# Fitting a nanobody to a Pseudomonas transglycosylase

A site that mixes greasy side chains with charged groups and exposed backbone poses a chemical problem: covering nonpolar surface pays, but polar groups stripped of water need new partners. Here the site lay on a transglycosylase SLT domain-containing protein from Pseudomonas, and the binder was a nanobody. All structures and binding effects came from computation, and none from experiment.

Target: MATSVTWAGLALLCFALKSHSAELPPPAYQLAAHAANIPSEVLYSVALQESGTRLRGQLVPWPWTLNVAGASYRFATRADACTALIIALAQAGPKRVDVGLGQVNMGWNGQRFKSSNPCDALNPYKNLDVAAQMLAELRAWR

Starting nanobody: QVQLVESGGGLVQAEGSLRLSCLVSGDFFIFITTGWYRQAPGKQREFVARIGFNGRTNYADSVRGRFTISKDNSKKTLYLQMGSLQPEDTAVYYCRLLNVDDYWGQGTQVTVSS

Co-folded model of the target and the binder:
């Protein structure tokens, strides 16, 4: 399943990122992680792994990020990412499109947004809520 | 993998024109923000122009009004149309991807004789 492959790399990057941060993750990560009963540092590390980009020499999660058929694209604005998402869904199909901070796959998990507008998956708060819930469910796989 | 191949450089007289091309490999070229940079002998690499996903352009002040960046999504090609060329435009010109991993081309030499 695409979800198991996506989550397999999380542990390795958590160790690499721990040395950089003495600060708590931004509040949006704390809210989503709390609601899903997972550590906010884990959610932030996932976002860094999935959507991280260098900004002024620092790796930060980037919300306007798409993966289309295995290639990653970062957009300057939400509007540009939304336009690109609509094109990507039509041309590559939803199972080959991952969206936003948590890189949520639209084919396997897009229904979690409960919206007829696919661009709602780009909303940072909605995307993090879905990503956190998916991570919490992975713990339940035992 | 993404590959970048620049072409179109050469020797041109002052006030002349030249068009550089950058062929970009890979699917979904339409999503890629690309740009041109240049490096004159003994100087640091400097920004020239970029064009975004939706066609928005940005130019360095030194080239604004003389250079035009464009792209052709069907040919997966980035262009830089350079007009009113001056000797100070002499440099190696590099194509660069900006919204994916940091990829640079090998560069193409532009020499403007006085």
């Amino acid at each position: 399943m695409a979800t198991s492959v996506t989550w397999a790399g999380l542990a390795l990057l958590c160790f690499a990122l721990k040395s950089h941060s003495a600060e708590l993750p931004p509040p949006a990560y704390q809210l989503a992680a709390h609601a899903a009963n997972i550590p906010s540092e884990v959610l932030y590390s996932v976002a860094l792994q999935e959507s991280g980009t260098r900004l002024r020499g620092q790796l930060v999660p980037w919300p306007w990020t798409l993966n289309v058929a295995g290639a990653s694209y970062r957009f300057a604005t939400r509007a540009d990412a939304c336009t690109a998402l609509i094109i990507a869904l039509a041309q590559a199909g939803p199972k080959r499109v991952d969206v936003g901070l948590g890189q949520v796959n639209m084919g396997w998990n897009g229904q979690r947004f409960k919206s007829s507008n696919p661009c709602d998956a780009l909303n940072p708060y909605k995307n993090l809520d879905v990503a956190a819930q998916m991570l919490a469910e992975l713990r339940a796989w035992r | 993998q993404v590959q970048l191949v620049e072409s179109g450089g050469g020797l041109v007289q002052a006030e002349g024109s030249l068009r550089l091309s950058c062929l970009v490999s890979g699917d979904f070229f339409i999503f890629i923000t690309t740009g041109w940079y240049r490096q004159a002998p003994g100087k640091q690499r400097e920004f020239v122009a970029r064009i975004g996903f939706n066609g928005r352009t940005n130019y360095a002040d030194s080239v604004r009004g003389r250079f035009t960046i464009s792209k052709d999504n069907s040919k997966k090609t980035l262009y830089l149309q350079m007009g009113s060329l001056q000797p100070e435009d002499t440099a190696v010109y590099y194509c660069r991807l900006l919204n994916v991993d940091d990829y640079w081309g090998q560069g193409t030499q532009v020499t403007v004789s006085s």

Numbering ran sequentially along each chain, with no antibody scheme. Every swap was made in the nanobody, and each mutant was built on and compared with the reference, the best design so far. The first reference was the starting nanobody, which had no reliably modelled binding position.

## 1. Phe28Leu and Val100Ser

Phe28 in CDR1 and Val100 in CDR3 had no assignable contacts. The mutant was predicted to bind more weakly. Its placement also remained uncertain, leaving no structural explanation.

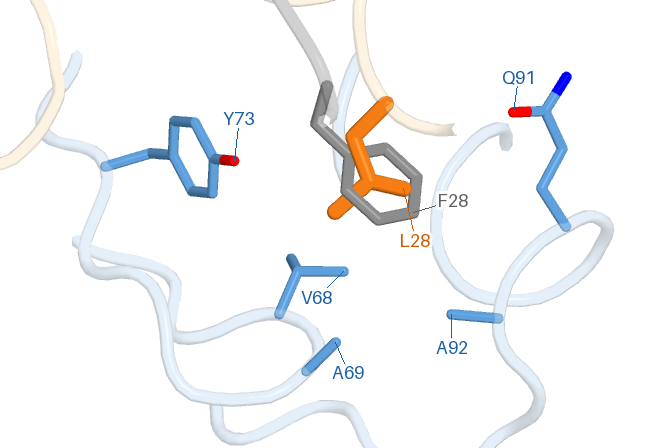
Phe28Leu near target Val68, Ala69, Tyr73, Gln91 and Ala92, with the old side chain gray, the new one orange and target residues blue. Only one of the repeated predictions is pictured each time, with dashes for its possible hydrogen bonds; the text follows the consensus of the predictions, so the two can differ.

## 2. Asp27Ser, Phe53Tyr and Asp102Ser

These swaps, one in each CDR, replaced residues with no established partners. Together they were predicted to impair binding. Removing two negative charges and adding a ring hydroxyl produced no dependable docking.

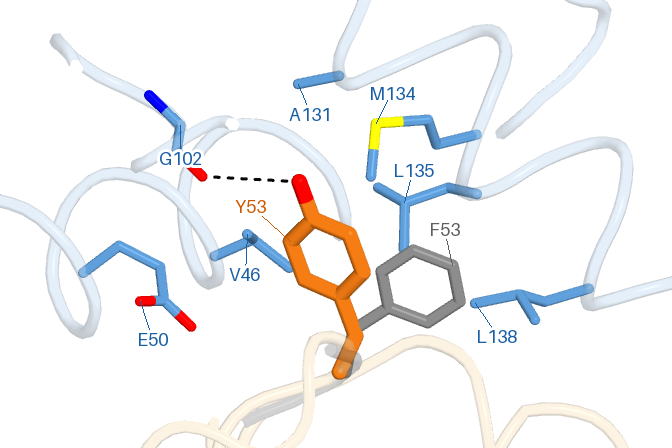
Phe53Tyr, with the old binder laid onto the new pose, near target Val46, Glu50, Met134, Leu135 and Leu138.

## 3. Phe28Ile, Phe53Trp and Arg56Lys

Phe28 and the CDR2 residues Phe53 and Arg56 had no trustworthy contacts. The combination was predicted to be damaging. Each swap kept its broad chemical class, and the complex stayed unresolved.

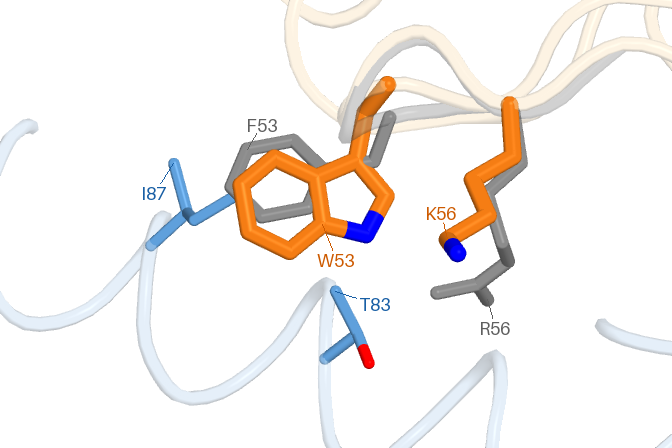
Phe53Trp and Arg56Lys, with the old binder laid onto the new pose, near target Thr83 and Ile87.

## 4. Asn54Met and Asp101Ile

Two polar residues without defined partners, in CDR2 and CDR3, became hydrophobic. Weaker binding was predicted. The added nonpolar surface found no convincing placement, and the starting nanobody remained the reference.

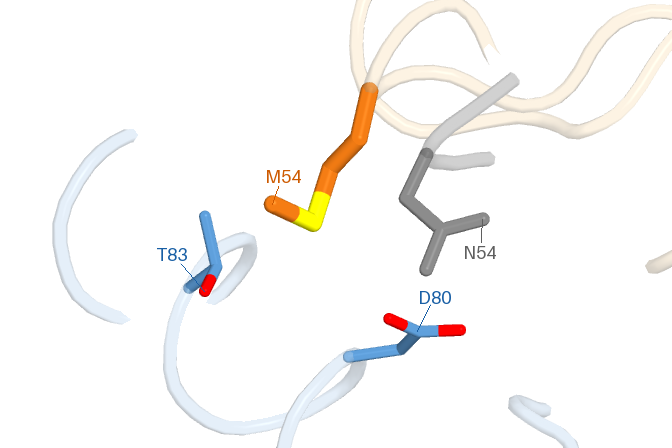
Asn54Met near target Asp80 and Thr83.

## 5. Ile30Val, Phe31Leu and Asp101Gly

Two CDR1 side chains shrank and one in CDR3 was removed, all at positions lacking clear contacts. This mutant was predicted to bind far more tightly and became the reference.

A definite interface emerged. Leu31 packed against the target's Val68, Tyr73, Ala84 and Ile87, a largely nonpolar patch spanning strand and helix. Val30 grazed target Ile87 and Gln91, while Gly101 brushed target Ser72 and Arg74. Leucine may have fitted where a rigid ring could not, and glycine may have freed CDR3, but the three contributions could not be separated.

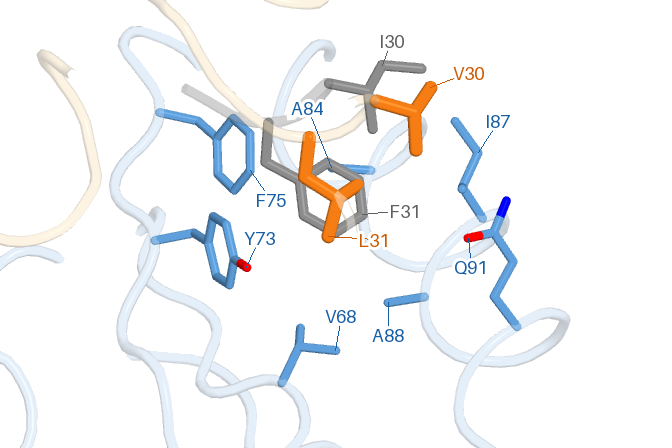
Phe31Leu and Ile30Val with target Val68, Tyr73, Phe75, Ala84, Ile87, Ala88 and Gln91.

## 6. Asn54Lys

Asn54 hydrogen-bonded to Asp80 on the target helix. Lysine there was predicted to impair binding, although it formed a salt bridge with Asp80 and lay against target Thr83. The ion pair perhaps did not repay the cost of desolvating and ordering a long side chain.

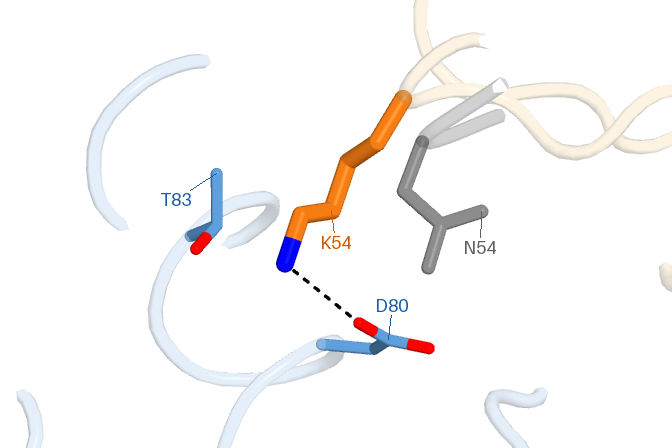
Asn54Lys beside target Asp80 and Thr83.

## 7. Phe53Glu

The Phe53 ring rested on the target's Phe75, Asp80, Thr83 and Ala84. The swap was predicted to be severely damaging, and the nanobody no longer had a reliable position. Glutamate probably both sacrificed ring packing and brought a repelling charge near Asp80.

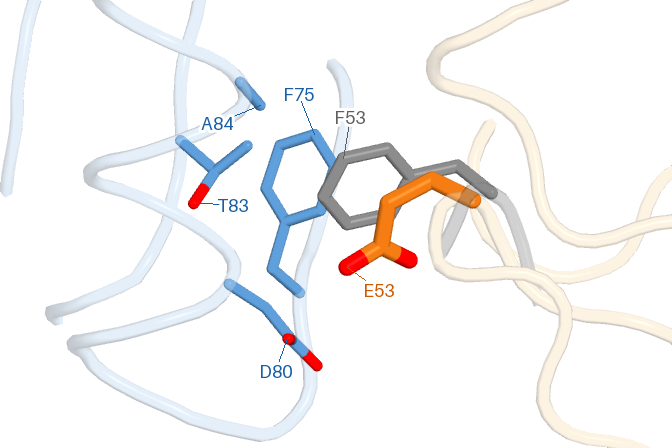
Phe53Glu, laid onto the earlier design's pose, with target Phe75, Asp80, Thr83 and Ala84.

## 8. Phe53Leu and Gly101Lys

Phe53 covered that same patch, and Gly101 lightly touched target Ser72 and Arg74. The mutant was predicted to bind much more weakly. Leu53 kept the helix contacts but lost target Phe75, and Lys101 found no lasting partner. Either the missing aromatic contact or a positive charge near Arg74 could have been responsible.

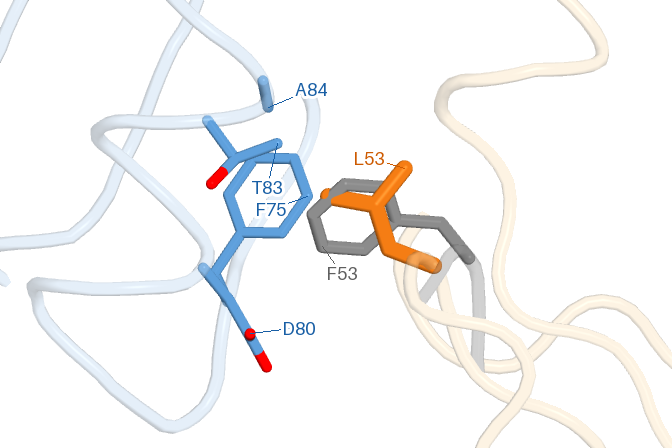
Phe53Leu with target Phe75, Asp80, Thr83 and Ala84.

## 9. Thr33Asn

Thr33 in CDR1 made no persistent contact with the target. Asparagine was predicted to be highly advantageous and was carried into the reference. Asn33 made no persistent contact either, but the nanobody's Phe53 now also reached target Ile87. The effect was presumably indirect, perhaps through loop shape, and the contacts did not fully explain its size.

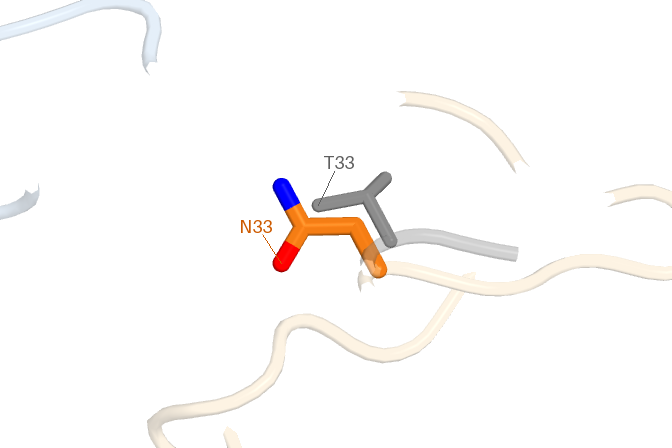
Thr33Asn, with no target residue close enough to be drawn.

## 10. Asn99Ile

Asn99 in CDR3 packed against target Arg74, paired with it backbone to backbone, and made a further hydrogen bond to its main chain. Isoleucine was predicted to impair binding greatly, and the docking became uncertain. Its branched side chain could not hydrogen-bond and may also have disturbed the backbone pairing.

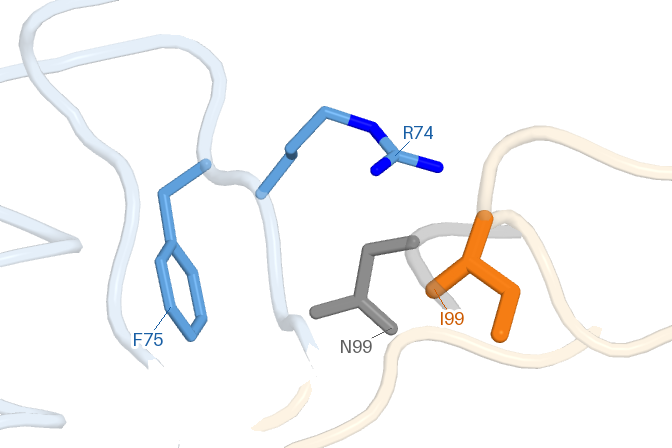
Asn99Ile, laid onto the earlier design's pose, with target Arg74 and Phe75.

## 11. Phe28His

Phe28 nestled against the target's Val68, Ala69, Gln91 and Ala92. Much weaker binding was predicted for this mutant. His28 kept Val68 and hydrogen-bonded to Gln91 but lost both alanines. A smaller, polar ring apparently suited this mostly nonpolar spot poorly.

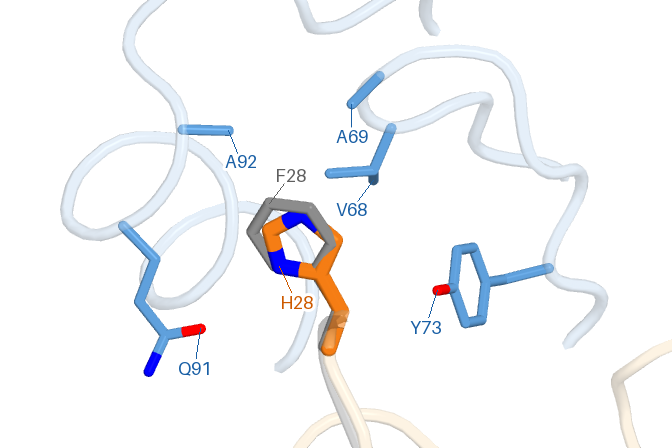
Phe28His among target Val68, Ala69, Tyr73, Gln91 and Ala92.

## 12. Ile32Phe, Gly52Ser and Gly101Asp

Ile32 in CDR1 leaned on target Tyr73, Gly52 in CDR2 had no steady partner, and Gly101 skimmed target Arg74. The set was predicted to be very damaging. Each replacement kept its predecessor's contact pattern, with Asp101 forming no salt bridge, and the nanobody's Val100 even gained a backbone hydrogen bond to Arg74. These contacts did not account for the loss.

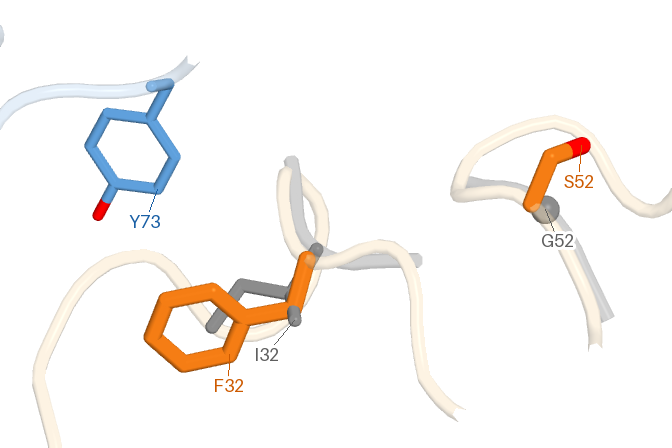
Ile32Phe and Gly52Ser, shown with target Tyr73.

## 13. Phe28Tyr

This swap added a hydroxyl to the ring lying on target Val68, Ala69, Gln91 and Ala92. It was predicted to impair binding, though Tyr28 kept all those contacts. As with histidine, added polarity may have been costly here, and the hydroxyl gained no hydrogen bond to the target.

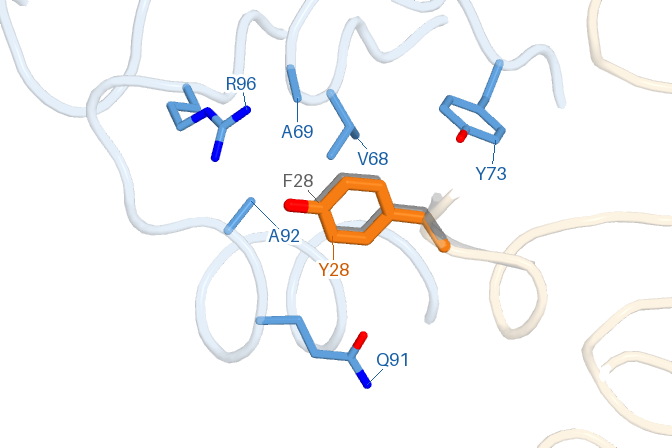
Phe28Tyr among target Val68, Ala69, Tyr73, Gln91 and Ala92.

## 14. Asn54Arg

Asn54 still held its hydrogen bond to target Asp80. The arginine mutant was predicted to bind more weakly. Arg54 formed a salt bridge with Asp80 and packed against it and target Thr83. The echo of lysine suggested that a short, neutral amide fitted better than a long cation.

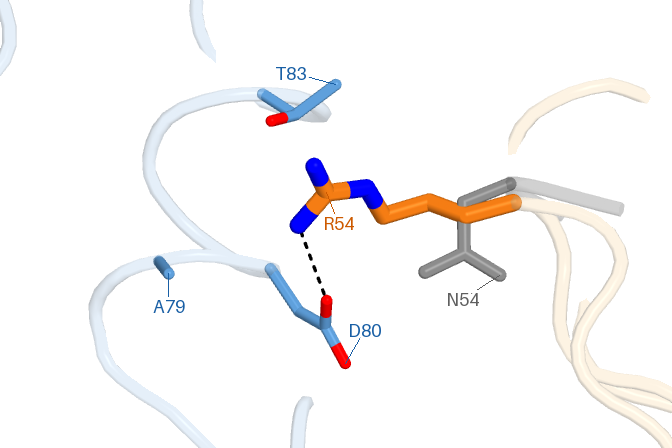
Asn54Arg beside target Ala79, Asp80 and Thr83.

## 15. Ile32Leu and Val100Ser

Ile32 and Val100 both packed against target Tyr73. The pair of swaps was predicted to improve binding, and the mutant became the reference. Both new residues kept Tyr73, and Ser100 added a hydrogen bond to the backbone of target Ser72. That bond may have helped, as may leucine's different branching, but neither swap was tested alone. Val100Ser had also appeared in the first mutant, with another partner swap and no settled interface.

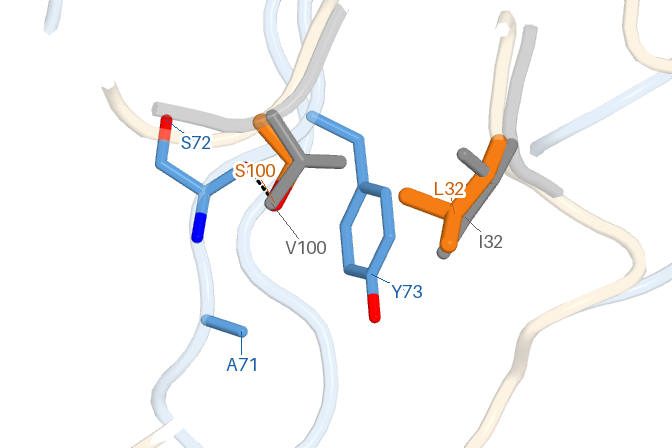
Val100Ser and Ile32Leu with target Ala71, Ser72 and Tyr73.

## The resulting design

Mutant 15 was the best overall, with a confidently modelled interface and far tighter predicted binding than the start. It carried Ile30Val, Phe31Leu, Ile32Leu, Thr33Asn, Val100Ser and Asp101Gly.

Final nanobody: QVQLVESGGGLVQAEGSLRLSCLVSGDFFVLLNTGWYRQAPGKQREFVARIGFNGRTNYADSVRGRFTISKDNSKKTLYLQMGSLQPEDTAVYYCRLLNSGDYWGQGTQVTVSS

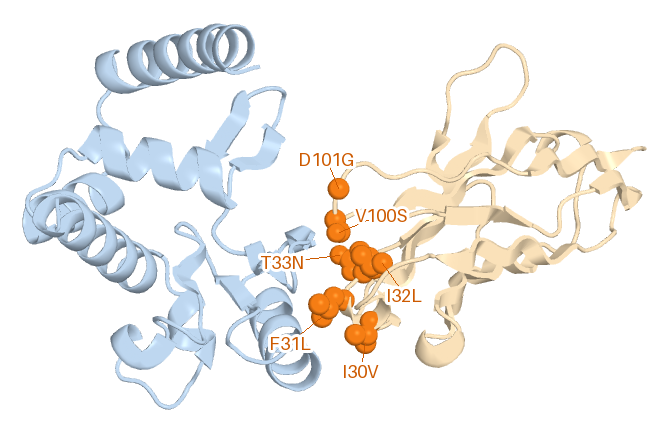
The whole final complex, with the target pale blue, the binder pale orange and side chains that differ from the start as orange spheres.

## What the target wanted

The predictions favored nonpolar packing across the target's helix and strand. On the nanobody, that meant phenylalanine at 28 against target Val68, Ala69, Gln91 and Ala92, and phenylalanine at 53 spanning target Phe75 to Ile87. Leucines at 31 and 32 covered target Tyr73, though both arrived alongside other swaps.

Short polar residues bordered this core. Nanobody Asn99 and Ser100 bonded to the backbone of target Arg74 and Ser72, Asn54 to target Asp80, and the backbone of Asp27 to target Tyr73. Asparagine at 33 was favored without steady contact, and glycine at 101 was present in every improved design.

The predictions argued against polar rings at 28, a negative charge at 53, long cations at 54 and isoleucine at 99. A new salt bridge or hydrogen bond was not, by itself, a sign of tighter predicted binding.